The binder covers a patch of β-strands on a DUF2442 domain-containing protein from Chryseobacterium, along with neighboring loops that carry acidic side chains, a tryptophan and a methionine.

Target sequence: MKSFDIKEIIGNKGKIVFDDLSTIDISLGIENNIDNLKEDLLQVELVNGNLLDVGWNPSFDIEGYFNVCVIKDYDWMGPFYLKKCNQWNDLNELIKEAIKFNLEK

Starting design, a 76-residue helical minibinder: MLKEIIEEIIEELRSRENLKGNRLKGFIYYGFLRLIELGVSKEIIEGFKDEMKEIEDKSDAIVVLSKLQKAVEENQ

The predicted pose of the binder on its target:
Amino acid sequence: MKSFDIKEIIGNKGKIVFDDLSTIDISLGIENNIDNLKEDLLQVELVNGNLLDVGWNPSFDIEGYFNVCVIKDYDWMGPFYLKKCNQWNDLNELIKEAIKFNLEK
Amino acid sequence: MLKEIIEEIIEELRSRENLKGNRLKGFIYYGFLRLIELGVSKEIIEGFKDEMKEIEDKSDAIVVLSKLQKAVEENQ
């Protein structure tokens, strides 16, 4: 896989607010993409009004992590879903899991 | 060390051109998560919950981060 297909992953479950994730060539791995790994990678307004947000933290730091969260009622301090990972394959699965979690609750 | 990390977050915030609204709130939230992991009191950070909802631009965010820095210093 060379890139995320965010439109396919999201499908009709939400509307993309911004997407800097799908332009990253993930075949290069984390280390060779570090200059693209920042806190504001993907945000999606899901069909029930919750926000899906994906970011790497700390920016440009090889020891950082992807965070995948779902925010209800714009309450960023009480995320409905929050998990982290540091691998591209894990990130793909967490995004799918977060959307599924949001739909089942 | 916590003061310096908050200054680093503010410096990165100043360098980013497209941070506003919910995109900016996400940036700030991940900074808060990092600070909690480094030992900042969760209660102190949660005290900014209402101010975080009102952040619209970088100026708002810098005010919040500066207040957080002062609060962290008072608790060290």
């Amino acid at each position: 896989m060379k890139s995320f297909d965010i439109k396919e992953i999201i499908g009709n479950k939400g509307k993309i607010v911004f997407d800097d994730l799908s332009t990253i060539d993930i075949s290069l791995g984390i280390e060779n993409n570090i200059d693209n790994l920042k806190e504001d990678l993907l945000q999606v307004e899901l069909v029930n009004g919750n926000l899906l947000d994906v970011g790497w933290n700390p920016s440009f730091d090889i020891e950082g992590y992807f965070n995948v969260c779902v925010i209800k009622d714009y309450d960023w301090m009480g995320p409905f879903y929050l998990k982290k990972c540091n691998q591209w394959n894990d990130l793909n699965e967490l995004i799918k899991e977060a959307i599924k979690f949001n739909l089942e609750k | 060390m916590l003061k310096e990390i908050i200054e680093e977050i503010i410096e990165e915030l100043r360098s980013r051109e497209n941070l506003k609204g919910n995109r900016l709130k996400g940036f700030i939230y991940y900074g808060f998560l990092r600070l909690i992991e480094l030992g900042v009191s969760k209660e102190i950070i949660e005290g900014f919950k209402d101010e975080m909802k009102e952040i619209e631009d970088k100026s708002d965010a810098i005010v919040v981060l500066s207040k957080l820095q002062k609060a962290v210093e008072e608790n060290q």

All structures and binding changes here are computed predictions, not measurements. Each variant is compared with the baseline, the best design so far, and its mutations carry forward only where stated.

## Variant 1

Suppose someone swaps in R16N/Y30L. Would that upgrade predicted binding? No, it is a large downgrade. In the baseline, the binder's loop residue R16 forms salt bridges with target E39 and D40, while Y30 on helix 2 lies across the strands and hydrogen-bonds to target D53. The variant cannot be placed reliably, so losing these contacts is only a likely explanation.

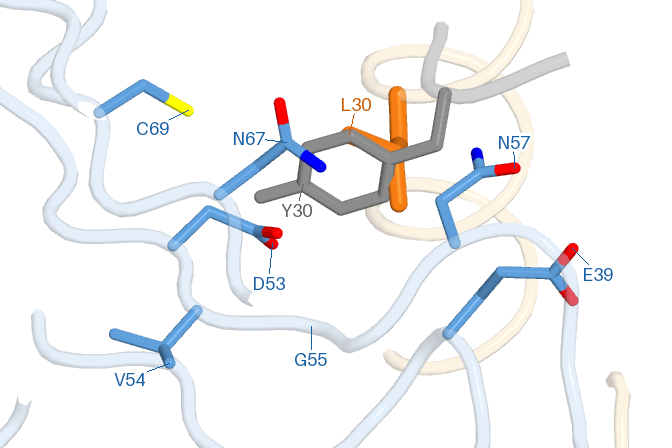
Y30L near target E39, D53 and N57, with the old side chain gray, the new one orange and target residues blue. The close-ups each come from a single predicted structure, whose polar contacts are dashed; only those that persist from model to model count as bonds in the text.

## Variant 2

In predicted binding, is R34T/I45E an improvement or a regression? A large regression. Binder position 34 trades contact with target P58 for a hydrogen bond to N57, and position 45 on helix 3 stops brushing target M77. Salt bridges to target E39 and D75 also disappear, suggesting a wider disturbance.

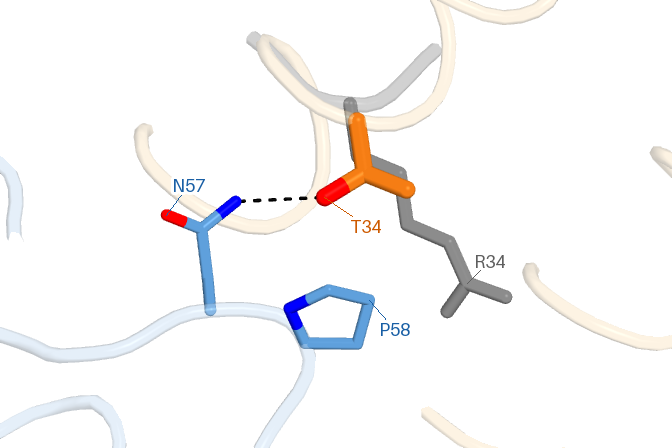
R34T beside target N57 and P58.

## Variant 3

If R16L/Y29M were the only difference from the baseline, would predicted binding stay the same? No, it would fall sharply. Leucine cannot make binder R16's salt bridges, and methionine lacks the helix 2 ring that rests on target W76 and P79. Either loss could matter, but no dependable bound structure emerges.

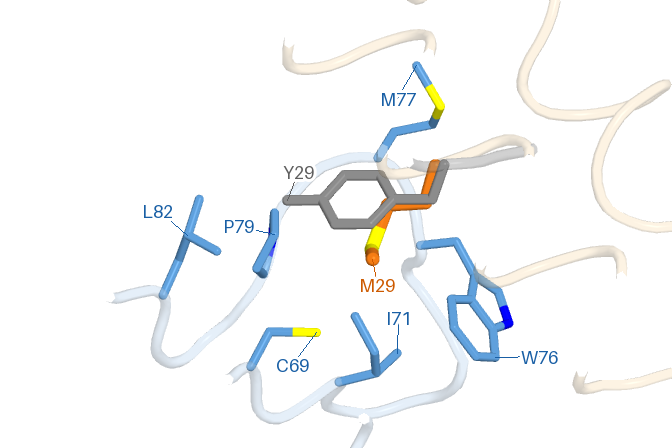
Y29M near target W76, M77 and P79.

## Variant 4

Is predicted binding lost with Y30H/L33Q? Yes, it declines. Binder H30 still hydrogen-bonds to the side chain of target D53, but misses its backbone and covers less of the strands. A turn away, polar Q33 only grazes target L82, where leucine packs in the baseline. Both changes plausibly loosen the fit.

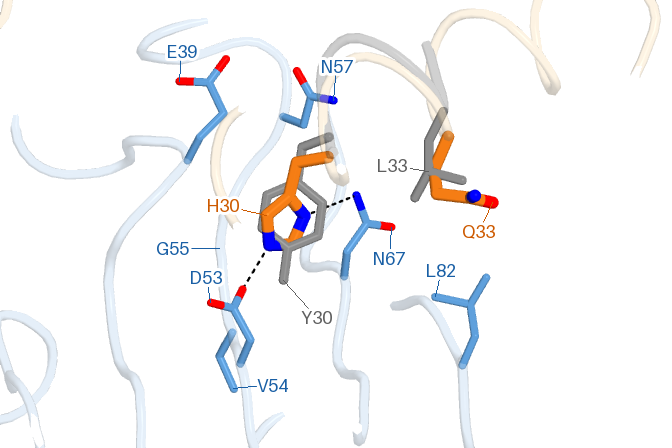
Y30H/L33Q with target D53, N57, N67 and L82.

## Variant 5

Suppose R23K/I45V goes in. Is an upgrade in binding expected? No, a severe downgrade. In the baseline, R23 on helix 2 lies against target F18 and bridges D20 and D40. Lysine keeps the charge but may not span both acids as arginine's broad tip does. This is tentative, since the variant's placement is uncertain and binder I45 shrinks too.

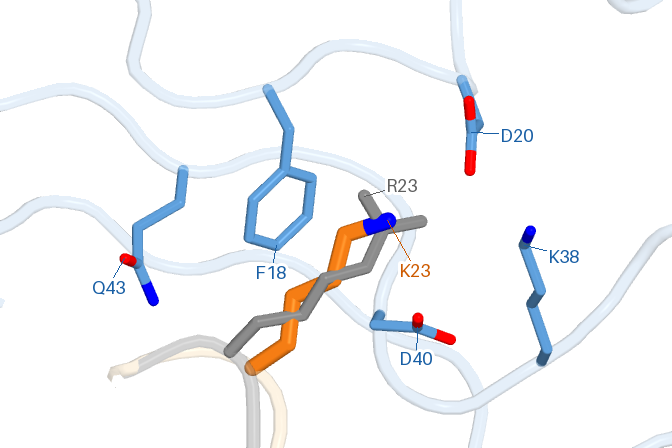
R23K among target F18, D20 and D40.

## Variant 6

Does R16Y/G26D improve modelled binding or set it back? It sets it far back. The binder loses a positive charge beside target E39 and D40 and gains a negative one where glycine skims target W76. Both seem ill suited to an acidic surface, though no trustworthy arrangement is available to confirm this.

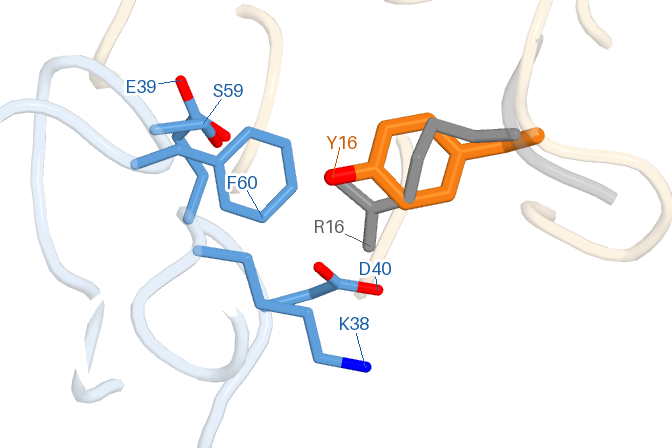
R16Y, with the variant laid onto the baseline's pose, near target K38, E39 and D40.

## Variant 7

With only K49R/M52L changed, would predicted binding hold steady? No, it would increase. On helix 3, R49 keeps lysine's salt bridge to target D75 and contact with M77, while L52 reaches target M77 as well as W76. Binder Y29 and K53 also gain contacts with this loop. Fuller packing may explain the gain, and both mutations enter the baseline.

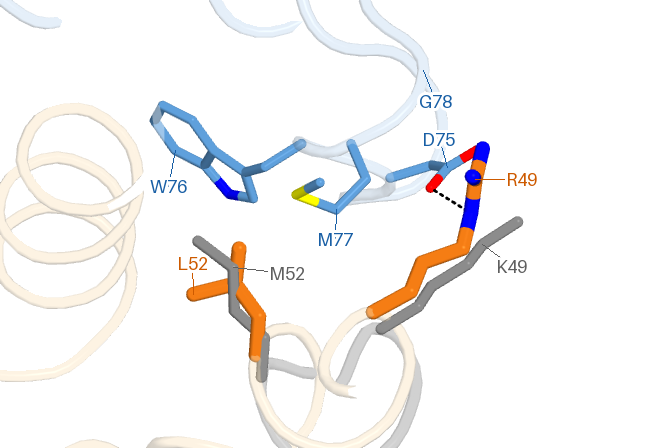
K49R/M52L against target D75, W76 and M77.

## Variant 8

Is modelled binding lost with Y30V/E37Q? Yes, it drops steeply. Binder V30 touches only target N67, without any of tyrosine's hydrogen bonds. Further along helix 2, neutral Q37 meets target L82 in place of the salt bridge to K84. The binder shifts position, perhaps because both attachments weaken together.

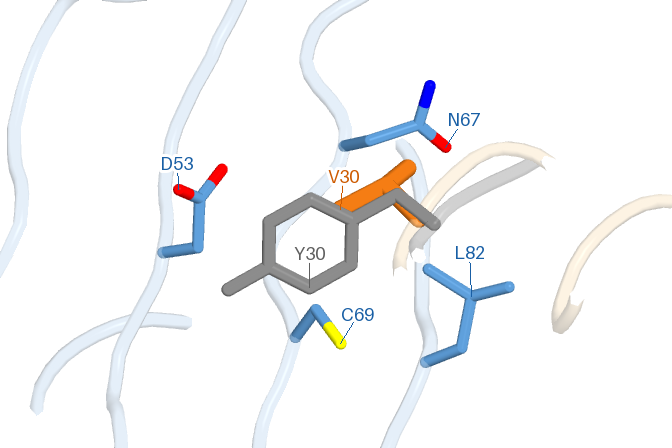
Y30V, with the old binder laid onto the new pose, near target D53, N67 and C69.

## Variant 9

Suppose the binder carries R23P/R34Q. Would predicted binding benefit? No, it would suffer badly. Proline cannot pair with target D20 and D40 and may distort helix 2, while glutamine replaces the arginine resting on target P58. The complex is too uncertain to reveal new contacts.

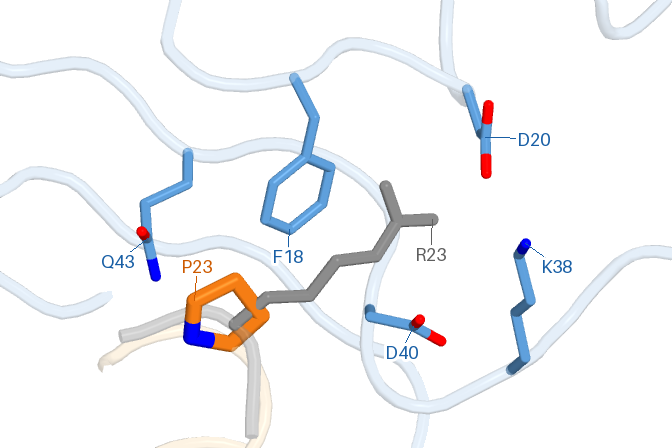
R23P near target F18, D20 and D40.

## Variant 10

For computed binding, is Y30F an improvement or a regression? A regression. Binder F30 still covers the strands and keeps its backbone hydrogen bond to target N57, but the bonds to target D53's side chain and backbone vanish. Only a hydroxyl has been removed, so those bonds probably account for the difference.

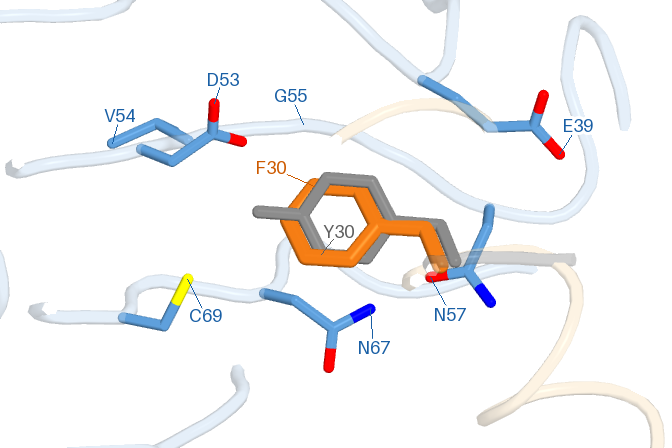
Y30F over target D53, G55, N57 and N67.

## Variant 11

If L52M/K53R were the only difference, would predicted binding remain the same? Yes, roughly, and the baseline stands. Binder M52 touches target W76 and M77 as leucine does. Binder R53 turns simple contact with target D75 into a salt bridge, while binder I45 loses touch with target M77. Gains and losses may cancel.

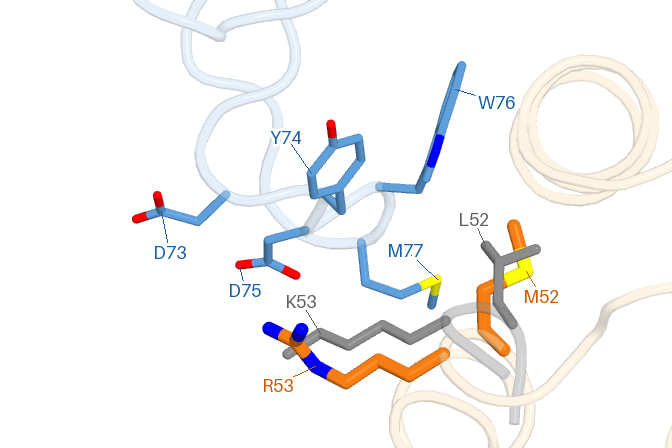
L52M/K53R beside target D75, W76 and M77.

## Variant 12

Is predicted binding lost with E12K? No, it is gained, and K12 joins the baseline. The original glutamate on helix 1 sits near target E39, another negative charge. Lysine forms a salt bridge there and keeps the hydrogen bond to target S59. Turning repulsion into attraction is the likely benefit.

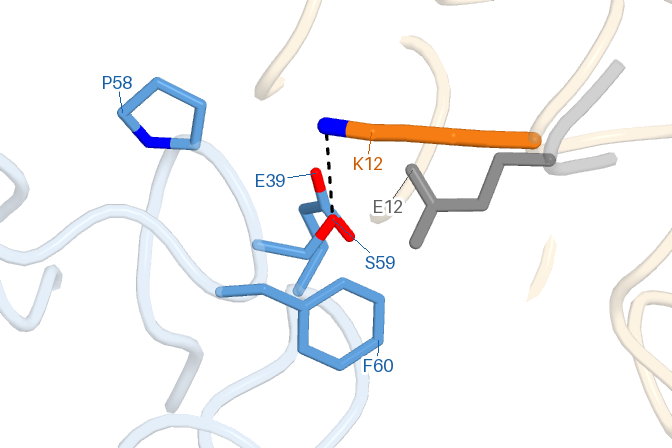
E12K next to target E39 and S59.

## Variant 13

Suppose someone introduces F27A/E37D. Would that upgrade modelled binding? No, it is a downgrade. On helix 2, A27 still touches target E39 and D37 still pairs with target K84, so the direct contacts explain little. The smaller side chains may act indirectly, since binder R16 loses its bridge to target E39, and binder R23 its bridge to target D20.

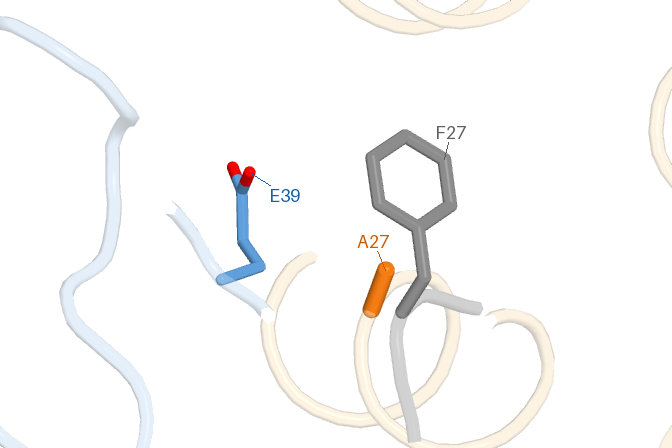
F27A beside target E39.

## Variant 14

Is R16K/K25M a step forward or back for predicted binding? A long step back. Binder K16 holds target D40 but lacks arginine's links to E39 and S59. Binder M25 rests on target W76 as lysine does, though helix 3 loses some packing on that loop. Charge alone may be insufficient at position 16, but the mutations' effects cannot be separated.

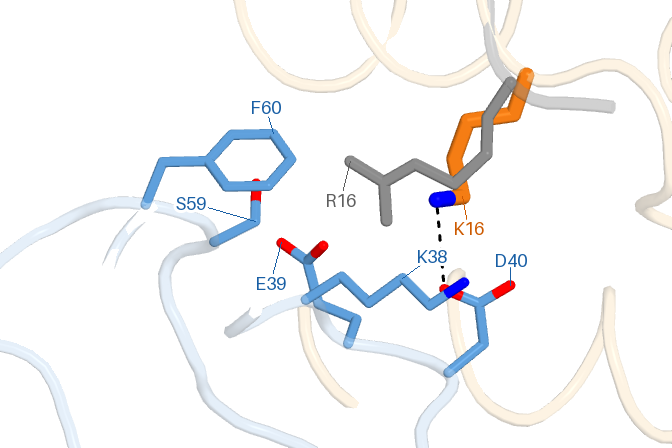
R16K with target E39, D40 and S59.

## Variant 15

If only G26Q/R34L changed, would computed binding be unaffected? No, it would decrease greatly. Binder Q26 adds contacts with target D53, W76 and the E39 backbone, and binder L34 retains contact with target P58. However, binder N22 loses its hold on target Q43 and L51. Bulk in place of glycine may unseat this end of helix 2.

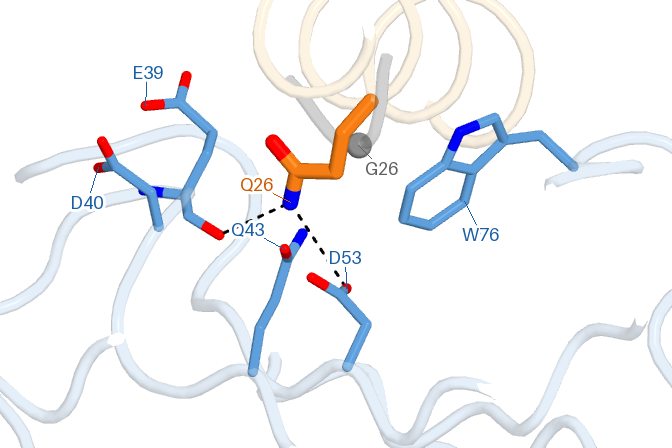
G26Q among target E39, D53 and W76.

## Variant 16

Does K25Q/Y29F cost any predicted binding? No, it brings a gain, and both mutations are kept. Binder Q25 preserves the packing on target W76 and adds a hydrogen bond to it, while binder F29 keeps tyrosine's contacts with target W76 and M77. Shedding a charge and a hydroxyl may suit this greasy patch, though neither mutation is tested alone.

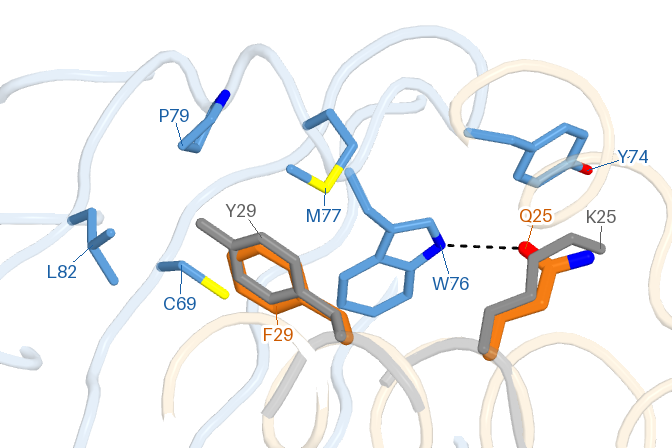
K25Q/Y29F around target Y74, W76 and M77.

## What this target wants

The best design carries E12K/K25Q/Y29F/K49R/M52L. Its interface is confidently modelled, and it is predicted to bind far better than the starting design.

Final sequence: MLKEIIEEIIEKLRSRENLKGNRLQGFIFYGFLRLIELGVSKEIIEGFRDELKEIEDKSDAIVVLSKLQKAVEENQ

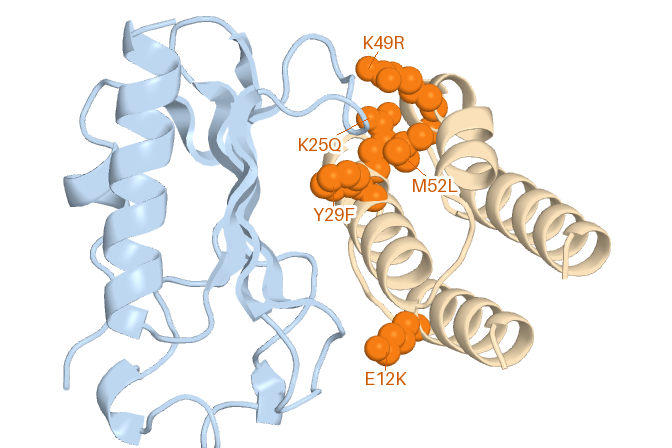
The final complex, with the target pale blue, the binder pale orange and side chains that differ from the start as orange spheres.

The predictions favor positive binder side chains facing target D20, E39 and D40: lysine at 12 and arginines at 16 and 23. Over the strands they favor tyrosine at binder position 30, with its hydroxyl reaching target D53. Only the preferences at 12 and 30 rest on single mutations; the others are inferred from pairs.

Around target D75, W76 and M77, the favored binder combination is a neutral hydrogen-bonding Q25, an aromatic F29, a positive R49 and a hydrophobic L52. Binder F27, L33, R34 and E37 are best left against target E39, L82, P58 and K84, respectively. The predictions argue against an acid at binder position 12, lysine as a stand-in for R16 or R23, added bulk at G26, and any trimming of Y30.